Side-chain substitutions in a minibinder for a nitroreductase

The target is a nitroreductase from Actinomycetota, or possibly one domain of it. The site is a largely helical stretch near the start of the chain, where arginines lie among nonpolar side chains, together with a nearby loop and strand. The binder is a helical protein of 64 residues. All structures and binding outcomes here are computational predictions, and none has been measured.

Target sequence: MNQERLARQSNRIVVRWPRAQRALGRTHARLYRLTGGRIGRRWFAGAPVMLLETVGRRTGQTRVTPVLYQASGDALVVMAANAGSSRTPAWWLNLQQAGRGVVQIGTTRRSVRPRELAGAERDRAFTSFVEMYPQAAHYGRFTDRRFPVVALEPDDR

Starting binder sequence: NKKEQLKIIIKAFLAYLDPDPSKDLEKHLKKLKKSKKKATDKFIKQILKDLIMHLEEVIEERNE

In silico complex, binder last:
């Protein structure tokens, strides 16, 4: 399937049908937890998925979001692209405000801290993420927003 | 029963994630809707409602 067409389809659903996109996210997270990640641990192109738990900045309640990631040493690299929507994804805003979150990969849960990547480090991570998930190369066509690339690092407290 | 309804949900979810355009999402949507009419468990009904909502929009967008 054409990667640009996939990106455009994803963007249109996120922008036009945000309720449907949230409904998919809820379905994904529920199947992931019910099966310990046997269902839902992979996305399009086999991209790995984790569950990211954040504290909602307005409600104080835990939000659970399936998020694509790339392992890089002890860190998990994520991109706050929201399929090229002009709206920053809530999980990034929540993660920034709290300064920490919890990830679940399979049945294992871990505390993490976000570090937004900059400069050459960000550029290398962006390129590597797009190699894993080629669809993301096209999201920049839909918005002027620069997508944060974030390392989620172990929170060893 | 819940096991059969969950199998229908999982198959539809996996079919959506398959990049093969020959996958017949409409057949999966039909099975989800039939299963929703029979479902009595609140958790299963909510998953069916959510996945049906998403697949209806995906099919519409793919036909444009």
């Amino acid at each position: 399937m054409n990667q640009e067409r996939l990106a455009r389809q994803s963007n249109r659903i996120v922008v036009r049908w945000p309720r449907a996109q949230r409904a998919l996210g809820r379905t994904h997270a529920r199947l992931y937890r019910l099966t310990g990640g046997r269902i839902g641990r992979r996305w399009f192109a086999g991209a790995p998925v984790m569950l990211l738990e954040t504290v909602g900045r307005r409600t104080g309640q835990t939000r659970v979001t399936p998020v694509l990631y790339q392992a890089s040493g002890d860190a998990l690299v994520v991109m706050a692209a929201n399929a090229g929507s002009s709206r920053t994804p809530a999980w990034w805003l929540n993660l920034q405000q709290a300064g920490r979150g919890v990830v679940q990969i399979g049945t294992t849960r871990r505390s993490v801290r976000p570090r937004e990547l900059a400069g050459a480090e960000r550029d290398r991570a962006f390129t590597s993420f797009v190699e894993m998930y080629p669809q993301a190369a096209h999201y920049g066509r839909f918005t002027d927003r620069r997508f944060p690339v974030v390392a989620l690092e172990p929170d060893d407290r | 029963n819940k096991k059969e309804q969950l199998k229908i949900i999982i198959k539809a979810f996996l079919a959506y994630l398959d990049p093969d355009p020959s996958k017949d999402l409409e057949k999966h949507l039909k099975k989800l809707k039939k299963s929703k009419k029979k479902a009595t468990d609140k958790f299963i009904k909510q998953i069916l409602k959510d996945l049906i909502m998403h697949l209806e929009e995906v099919i519409e967008e793919r036909n444009e």

In the starting model, the binder's first helix lies against target Leu24, His28, Leu31, Ile39, Trp43 and Phe44. Its third helix runs along the target from Arg12 to Arg30. Each variant carries one substitution in the binder, made in the best design so far and compared with it.

The first variant, Leu17Ile, changes a first-helix leucine that rests against target Trp43. With isoleucine in place, the target is predicted to be engaged far less well than by the starting design. No reliable binding arrangement emerges. Isoleucine has the same atoms as leucine but branches closer to the backbone, so shape is the likely cause.

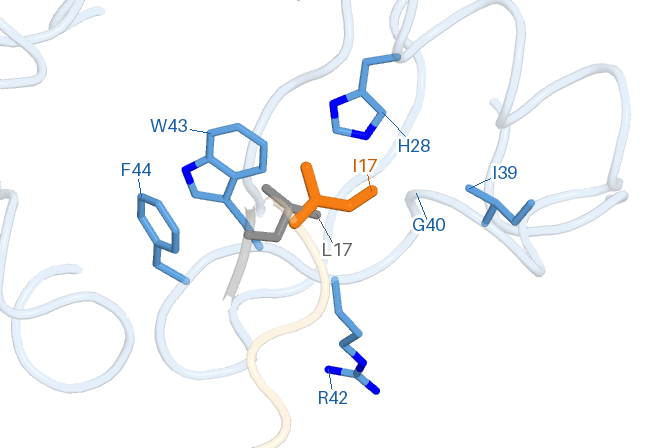
Leu17Ile is shown near target Trp43 and Phe44, with the old side chain gray, the new one orange and target residues blue. The close-ups each come from a single predicted structure, whose polar contacts are dashed; the text counts only contacts that most of the models share.

Ile9Val shortens a first-helix side chain that touches target Leu31. Under this substitution, predicted affinity moves sharply downward, and the binder cannot be placed with confidence. Valine lacks only one carbon, which may be needed to reach the target leucine.

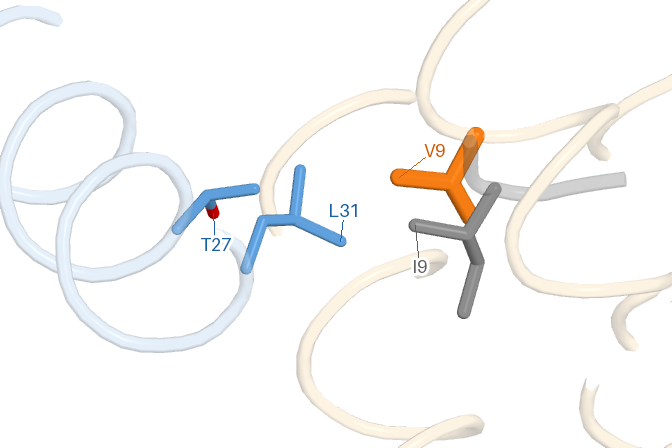
Ile9Val is shown beside target Thr27 and Leu31.

Glu61Tyr replaces a third-helix glutamate that lies against target Arg12 and forms salt bridges with it and Arg16. The substitution is predicted to benefit binding and is carried forward. The tyrosine rests against target Gln9 and Arg12. Elsewhere, binder Leu17 gains contact with target Phe44, while binder Arg62 touches target Met1 and hydrogen-bonds to Gln9. Exposed salt bridges compete with water and often contribute little, so a ring that covers more surface may be worth more here.

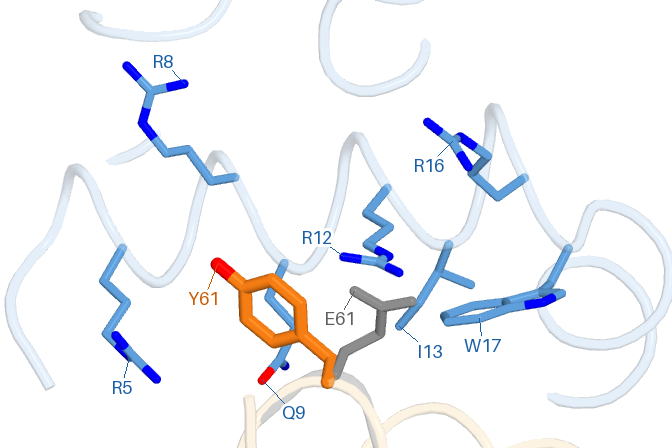
Glu61Tyr is shown among target Gln9, Arg12, Arg16 and Trp17.

Asp50Tyr alters a third-helix aspartate that touches target Ala23 and pairs with Arg26 and Arg30. The prediction classes it as strongly affinity-reducing. The binder adopts a different placement, with the tyrosine against target Leu6, Gln9, Ser10 and Gln135 and hydrogen-bonded to Tyr133 and Gln135. Loss of the charge, perhaps compounded by the added bulk, probably disfavors the original arrangement.

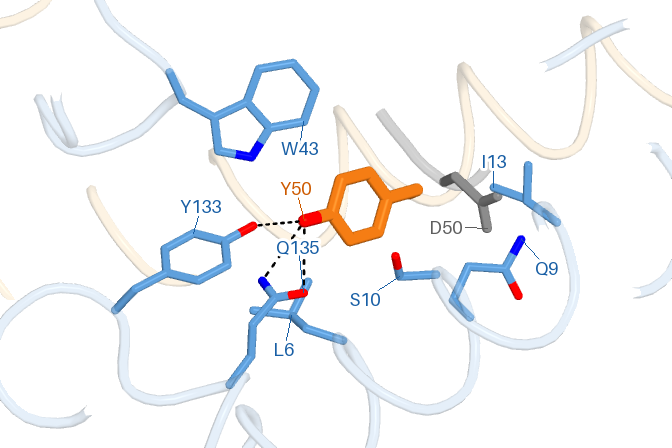
Asp50Tyr is shown near target Gln9, Tyr133 and Gln135, with the earlier binder superimposed on the variant's model.

Tyr16Met removes a first-helix ring that contacts target Leu24, Trp43 and Phe44. Predicted binding goes down steeply. Methionine still reaches target Leu24 and Trp43 but misses Phe44, which suggests that a flexible chain cannot stand in for a broad ring against this aromatic pair.

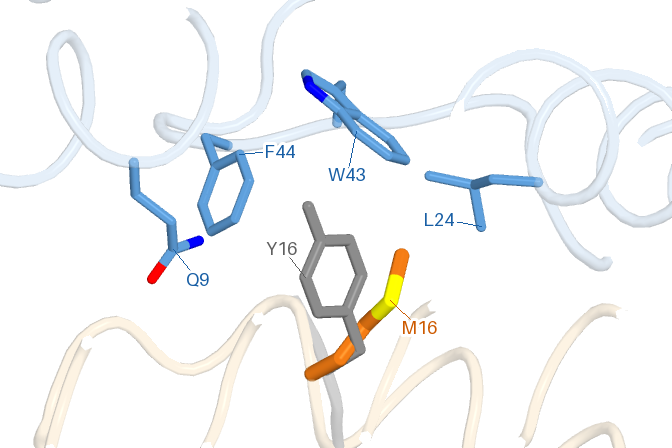
Tyr16Met is shown with target Gln9, Leu24, Trp43 and Phe44.

Phe13Ser changes a first-helix residue seated among target Leu24, His28, Leu31 and Ile39. This variant's affinity is expected to sink far below that of the best design so far. The model finds no dependable complex, plausibly because a small polar side chain leaves a mostly nonpolar patch uncovered.

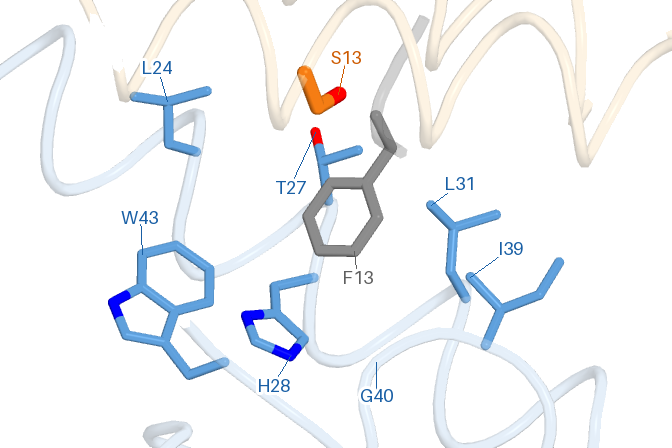
Phe13Ser is shown among target Leu24, His28, Leu31 and Ile39.

Gln46Phe replaces a third-helix glutamine that only grazes target Arg30. With phenylalanine in place, modelled engagement of the target is much poorer, and the binder's position becomes uncertain. The slight original contact does not explain so large a loss.

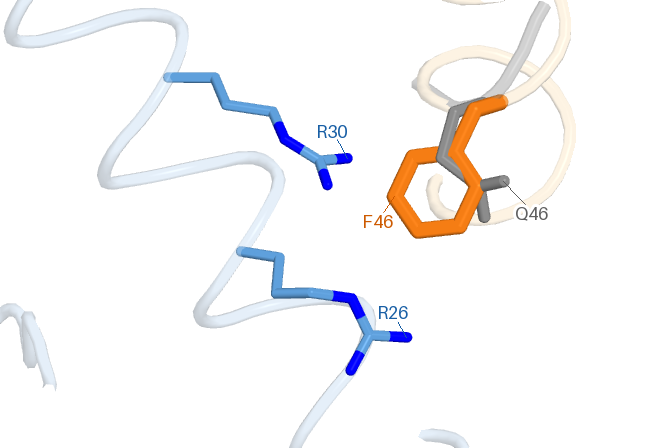
Gln46Phe is shown near target Arg26 and Arg30, with the variant superimposed on the earlier complex.

Phe13Tyr adds a hydroxyl to the ring that sits among target Leu24, His28, Leu31 and Ile39. Computed affinity moves a long way down. The tyrosine retains all these neighbors and even hydrogen-bonds to target His28, so the contacts alone do not account for the result. One possibility is that burying the hydroxyl costs more than the new bond returns.

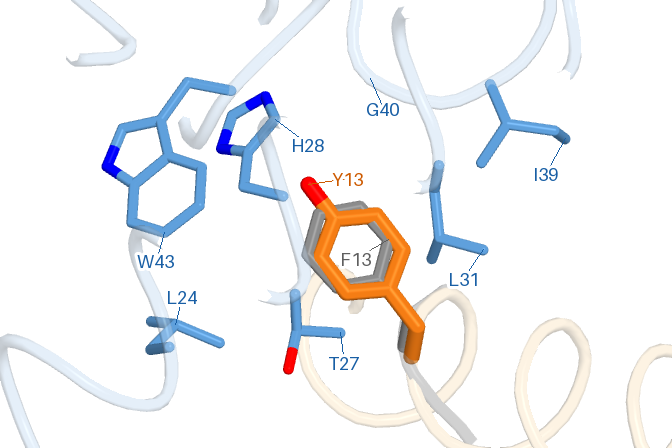
Phe13Tyr is shown with target Leu24, His28, Leu31 and Ile39.

His54Phe exchanges a third-helix histidine that touches target Ile13 and Leu24 and hydrogen-bonds to the backbone of Ala20. The substitution is predicted to favor binding, and it joins Glu61Tyr in the best design so far. Phenylalanine gives up the hydrogen bond but lies against the same target residues, whose nonpolar side chains probably suit it better. Binder Tyr16 also gains a hydrogen bond to target Gln9 while leaving Leu24, and binder Met53 loses touch with target Ala20.

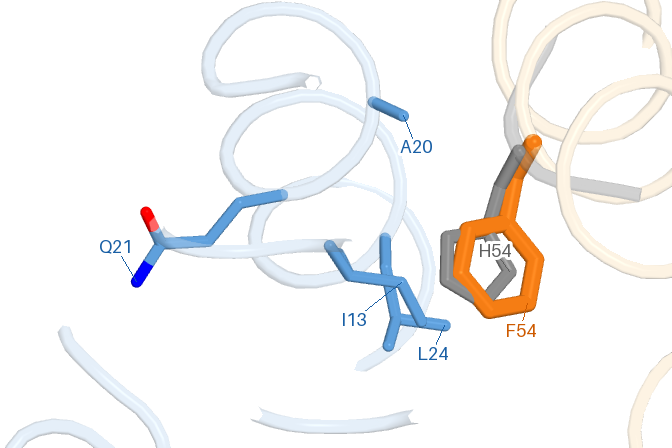
His54Phe is shown beside target Ile13, Ala20, Gln21 and Leu24.

Ile47Gln puts an amide where a third-helix isoleucine leans on target Arg30. It is classed as a large loss of predicted affinity. Glutamine still touches that arginine, so the difference may lie in the quality of the contact. An arginine has a hydrocarbon stem, which isoleucine is better suited to cover.

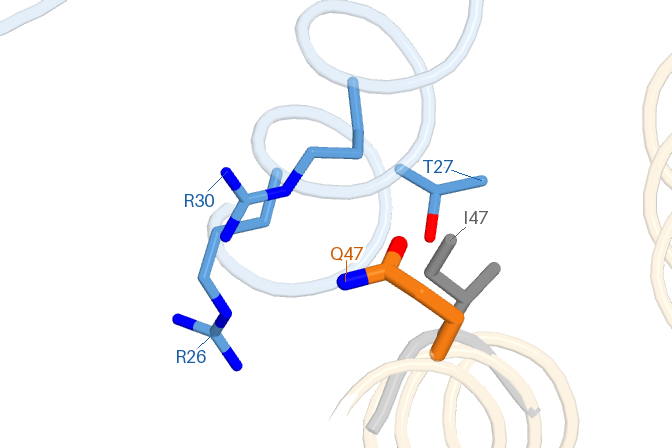
Ile47Gln is shown with target Arg26, Thr27 and Arg30.

Phe43Glu places an acid where a third-helix ring also rests on target Arg30. Modelled binding goes down, although the glutamate forms a salt bridge with the arginine. As at binder position 47, nonpolar cover appears to be more useful than a polar partner.

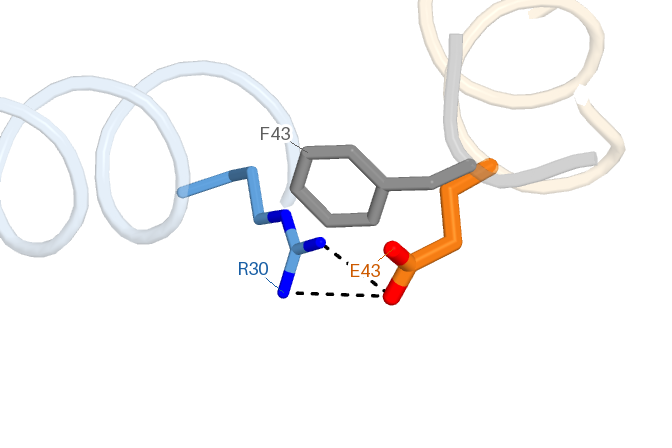
Phe43Glu is shown beside target Arg30.

Asp50Gln substitutes a neutral amide for the aspartate that contacts target Ala23 and bridges to Arg26 and Arg30. Affinity is expected to fall far below that of the best design so far, and no trustworthy placement is found. Since both glutamine and tyrosine fare badly, this position probably needs the negative charge, the short side chain or both.

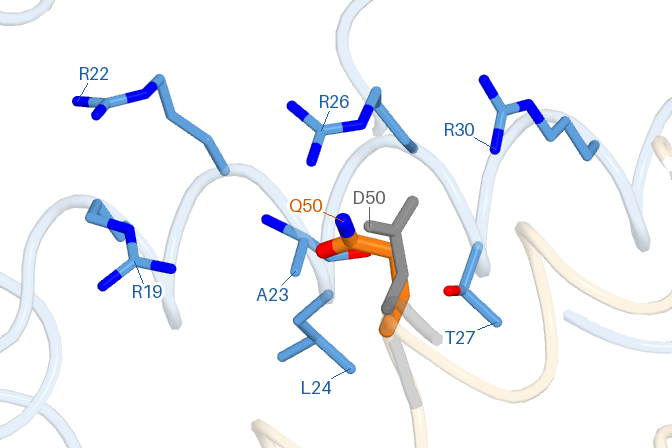
Asp50Gln is shown near target Ala23, Arg26 and Arg30, with the variant superimposed on the earlier complex.

Leu17Gly removes the side chain that now meets both target Trp43 and Phe44. With glycine in place, the target is predicted to be held far less well. Only a glancing contact with target Phe44 remains. The lost nonpolar surface is a likely cause, and glycine may also loosen the binder's helix.

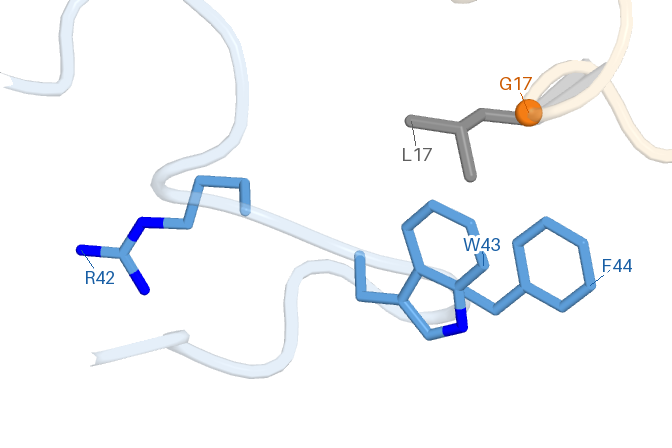
Leu17Gly is shown with target Arg42, Trp43 and Phe44.

Leu17Val puts a shorter, branched side chain in place of the same leucine against target Trp43 and Phe44. Predicted affinity moves downward. Valine keeps the contact with target Trp43 but loses Phe44. Together with isoleucine and glycine, it points to a need for leucine's particular reach and shape, though the contacts do not explain why its penalty is milder than isoleucine's.

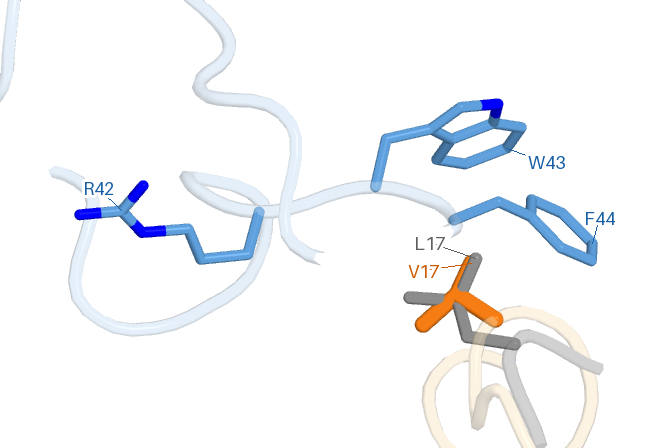
Leu17Val is shown beside target Arg42, Trp43 and Phe44.

Glu64Gln neutralizes the binder's terminal side chain, which at this stage forms a salt bridge with target Arg12. The substitution is predicted to be about neutral for binding and is not carried forward. Glutamine makes no lasting contact with the target, so the bridge from this presumably mobile chain end seems to add little.

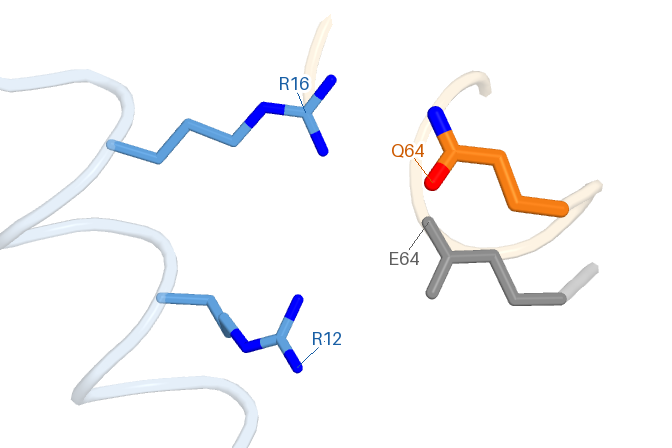
Glu64Gln is shown near target Arg12 and Arg16.

Tyr16Val replaces the tyrosine that lies against target Trp43 and Phe44 and hydrogen-bonds to Gln9. The computation marks it as greatly reducing affinity. Valine merely brushes target Leu24 and Phe44. Binder Phe13 also loses target Trp43, binder Leu17 loses target Phe44, and binder Arg62 loses its hydrogen bond to target Gln9. Taken with the methionine result, this suggests that the ring both supplies contact and helps to seat the rest of the binder.

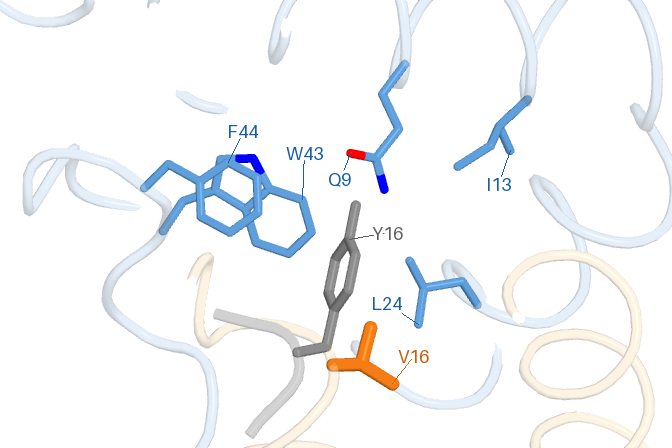
Tyr16Val is shown among target Gln9, Leu24, Trp43 and Phe44.

Glu57Ala trims a third-helix glutamate that touches target Trp17 and hydrogen-bonds to it. Predicted binding goes up, and the substitution is kept. Alanine still contacts the tryptophan, now joined by binder Glu60. Binder Met53 regains target Ala20, and binder Pro19 makes a backbone-to-backbone hydrogen bond with target Met1. In exchange, binder Phe54 leaves target Ala20 and binder Glu64 loses its bridge to target Arg12. Alanine may let the helix settle against the tryptophan without having to bury a charge, and it favors helical structure in general.

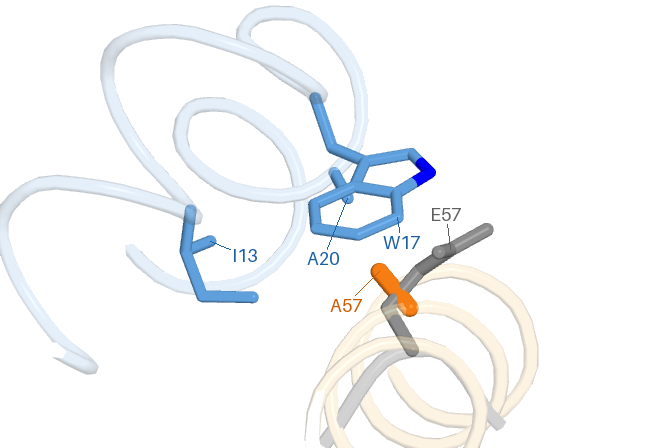
Glu57Ala is shown with target Ile13, Trp17 and Ala20.

Phe13Gln replaces the ring that now contacts target Leu24, His28, Leu31, Ile39 and Trp43. This variant's affinity is expected to drop far below that of the best design so far. Glutamine only skims target Leu24, Thr27 and Leu31, and binder Pro19 trades its hydrogen bond with target Met1 for a simple contact. Serine, tyrosine and glutamine all add polarity here, and their results suggest that the patch prefers a large, wholly nonpolar side chain.

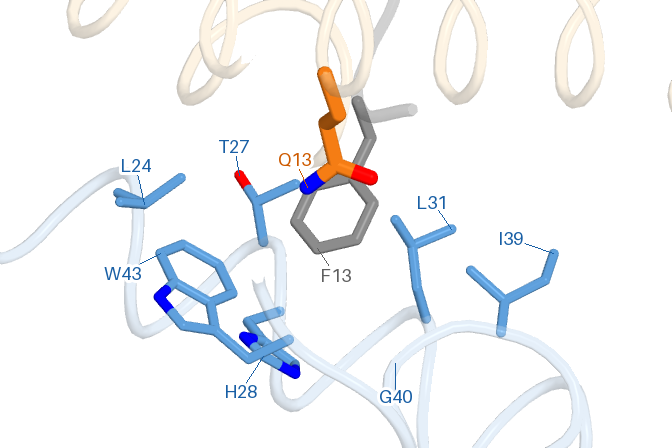
Phe13Gln is shown among target Leu24, Thr27, His28, Leu31, Ile39 and Trp43.

Phe54Met exchanges the ring against target Ile13 and Leu24 for a flexible nonpolar chain. With methionine in place, the target is predicted to be engaged less well. Methionine keeps target Leu24 but loses Ile13. Binder Phe13 parts from target Leu24 and Trp43, binder Tyr16 trades its hydrogen bond to target Gln9 for contact with Leu24, and binder Tyr61 picks up target Arg8. Histidine offers a ring and methionine offers nonpolar character, but this position appears to do best with both.

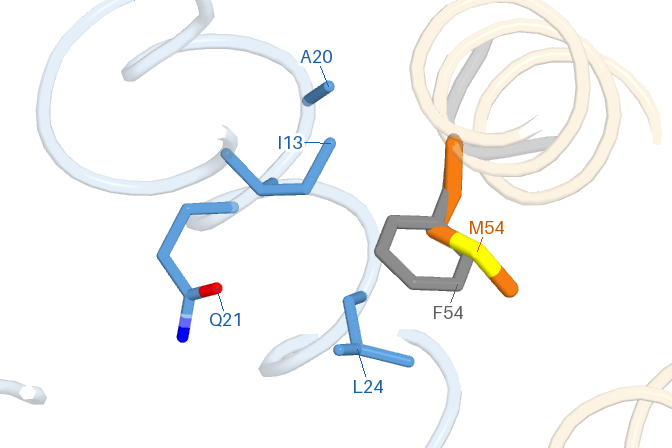
Phe54Met is shown beside target Ile13, Ala20, Gln21 and Leu24.

The best design overall is Glu61Tyr/His54Phe/Glu57Ala. It is predicted to bind far better than the starting design, and its interface is modelled with confidence.

Final binder sequence: NKKEQLKIIIKAFLAYLDPDPSKDLEKHLKKLKKSKKKATDKFIKQILKDLIMFLEAVIEYRNE

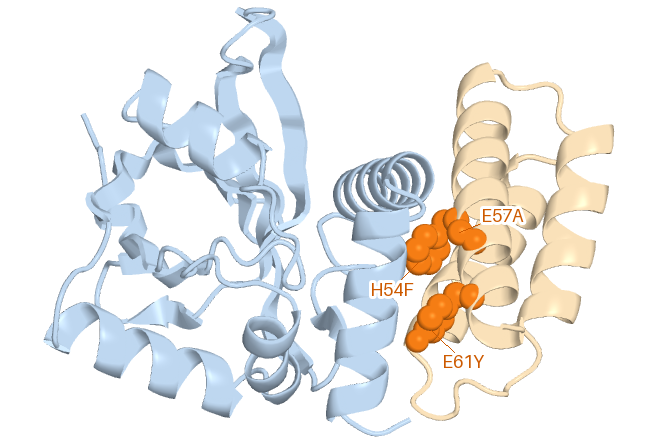
The final complex is shown with the target pale blue, the binder pale orange and the side chains of binder Phe54, Ala57 and Tyr61 as orange spheres.

On the binder's first helix, the predictions favor a closely fitted, largely nonpolar face. Ile9 covers target Leu31, Phe13 fills the patch formed by target Leu24, His28, Leu31 and Ile39, and Tyr16 and Leu17 meet target Trp43 and Phe44. Smaller or more polar replacements are disfavored on this face, and even one missing carbon, a shifted branch or an added hydroxyl can carry a large predicted cost.

On the third helix, the predictions favor nonpolar Phe43 and Ile47 against target Arg30, a short acid at position 50 beside target Arg26, and a nonpolar ring at 54 against target Ile13 and Leu24. They also favor a small residue at 57 next to target Trp17 and tyrosine at 61 against target Gln9 and Arg12. Phenylalanine at binder position 46 is best avoided, whereas the charge at 64 matters little. Although the site is rich in arginine, adding salt bridges or hydrogen bonds at the expense of nonpolar contact is disfavored: of the binder's acidic residues that are varied, only Asp50 appears necessary for predicted binding.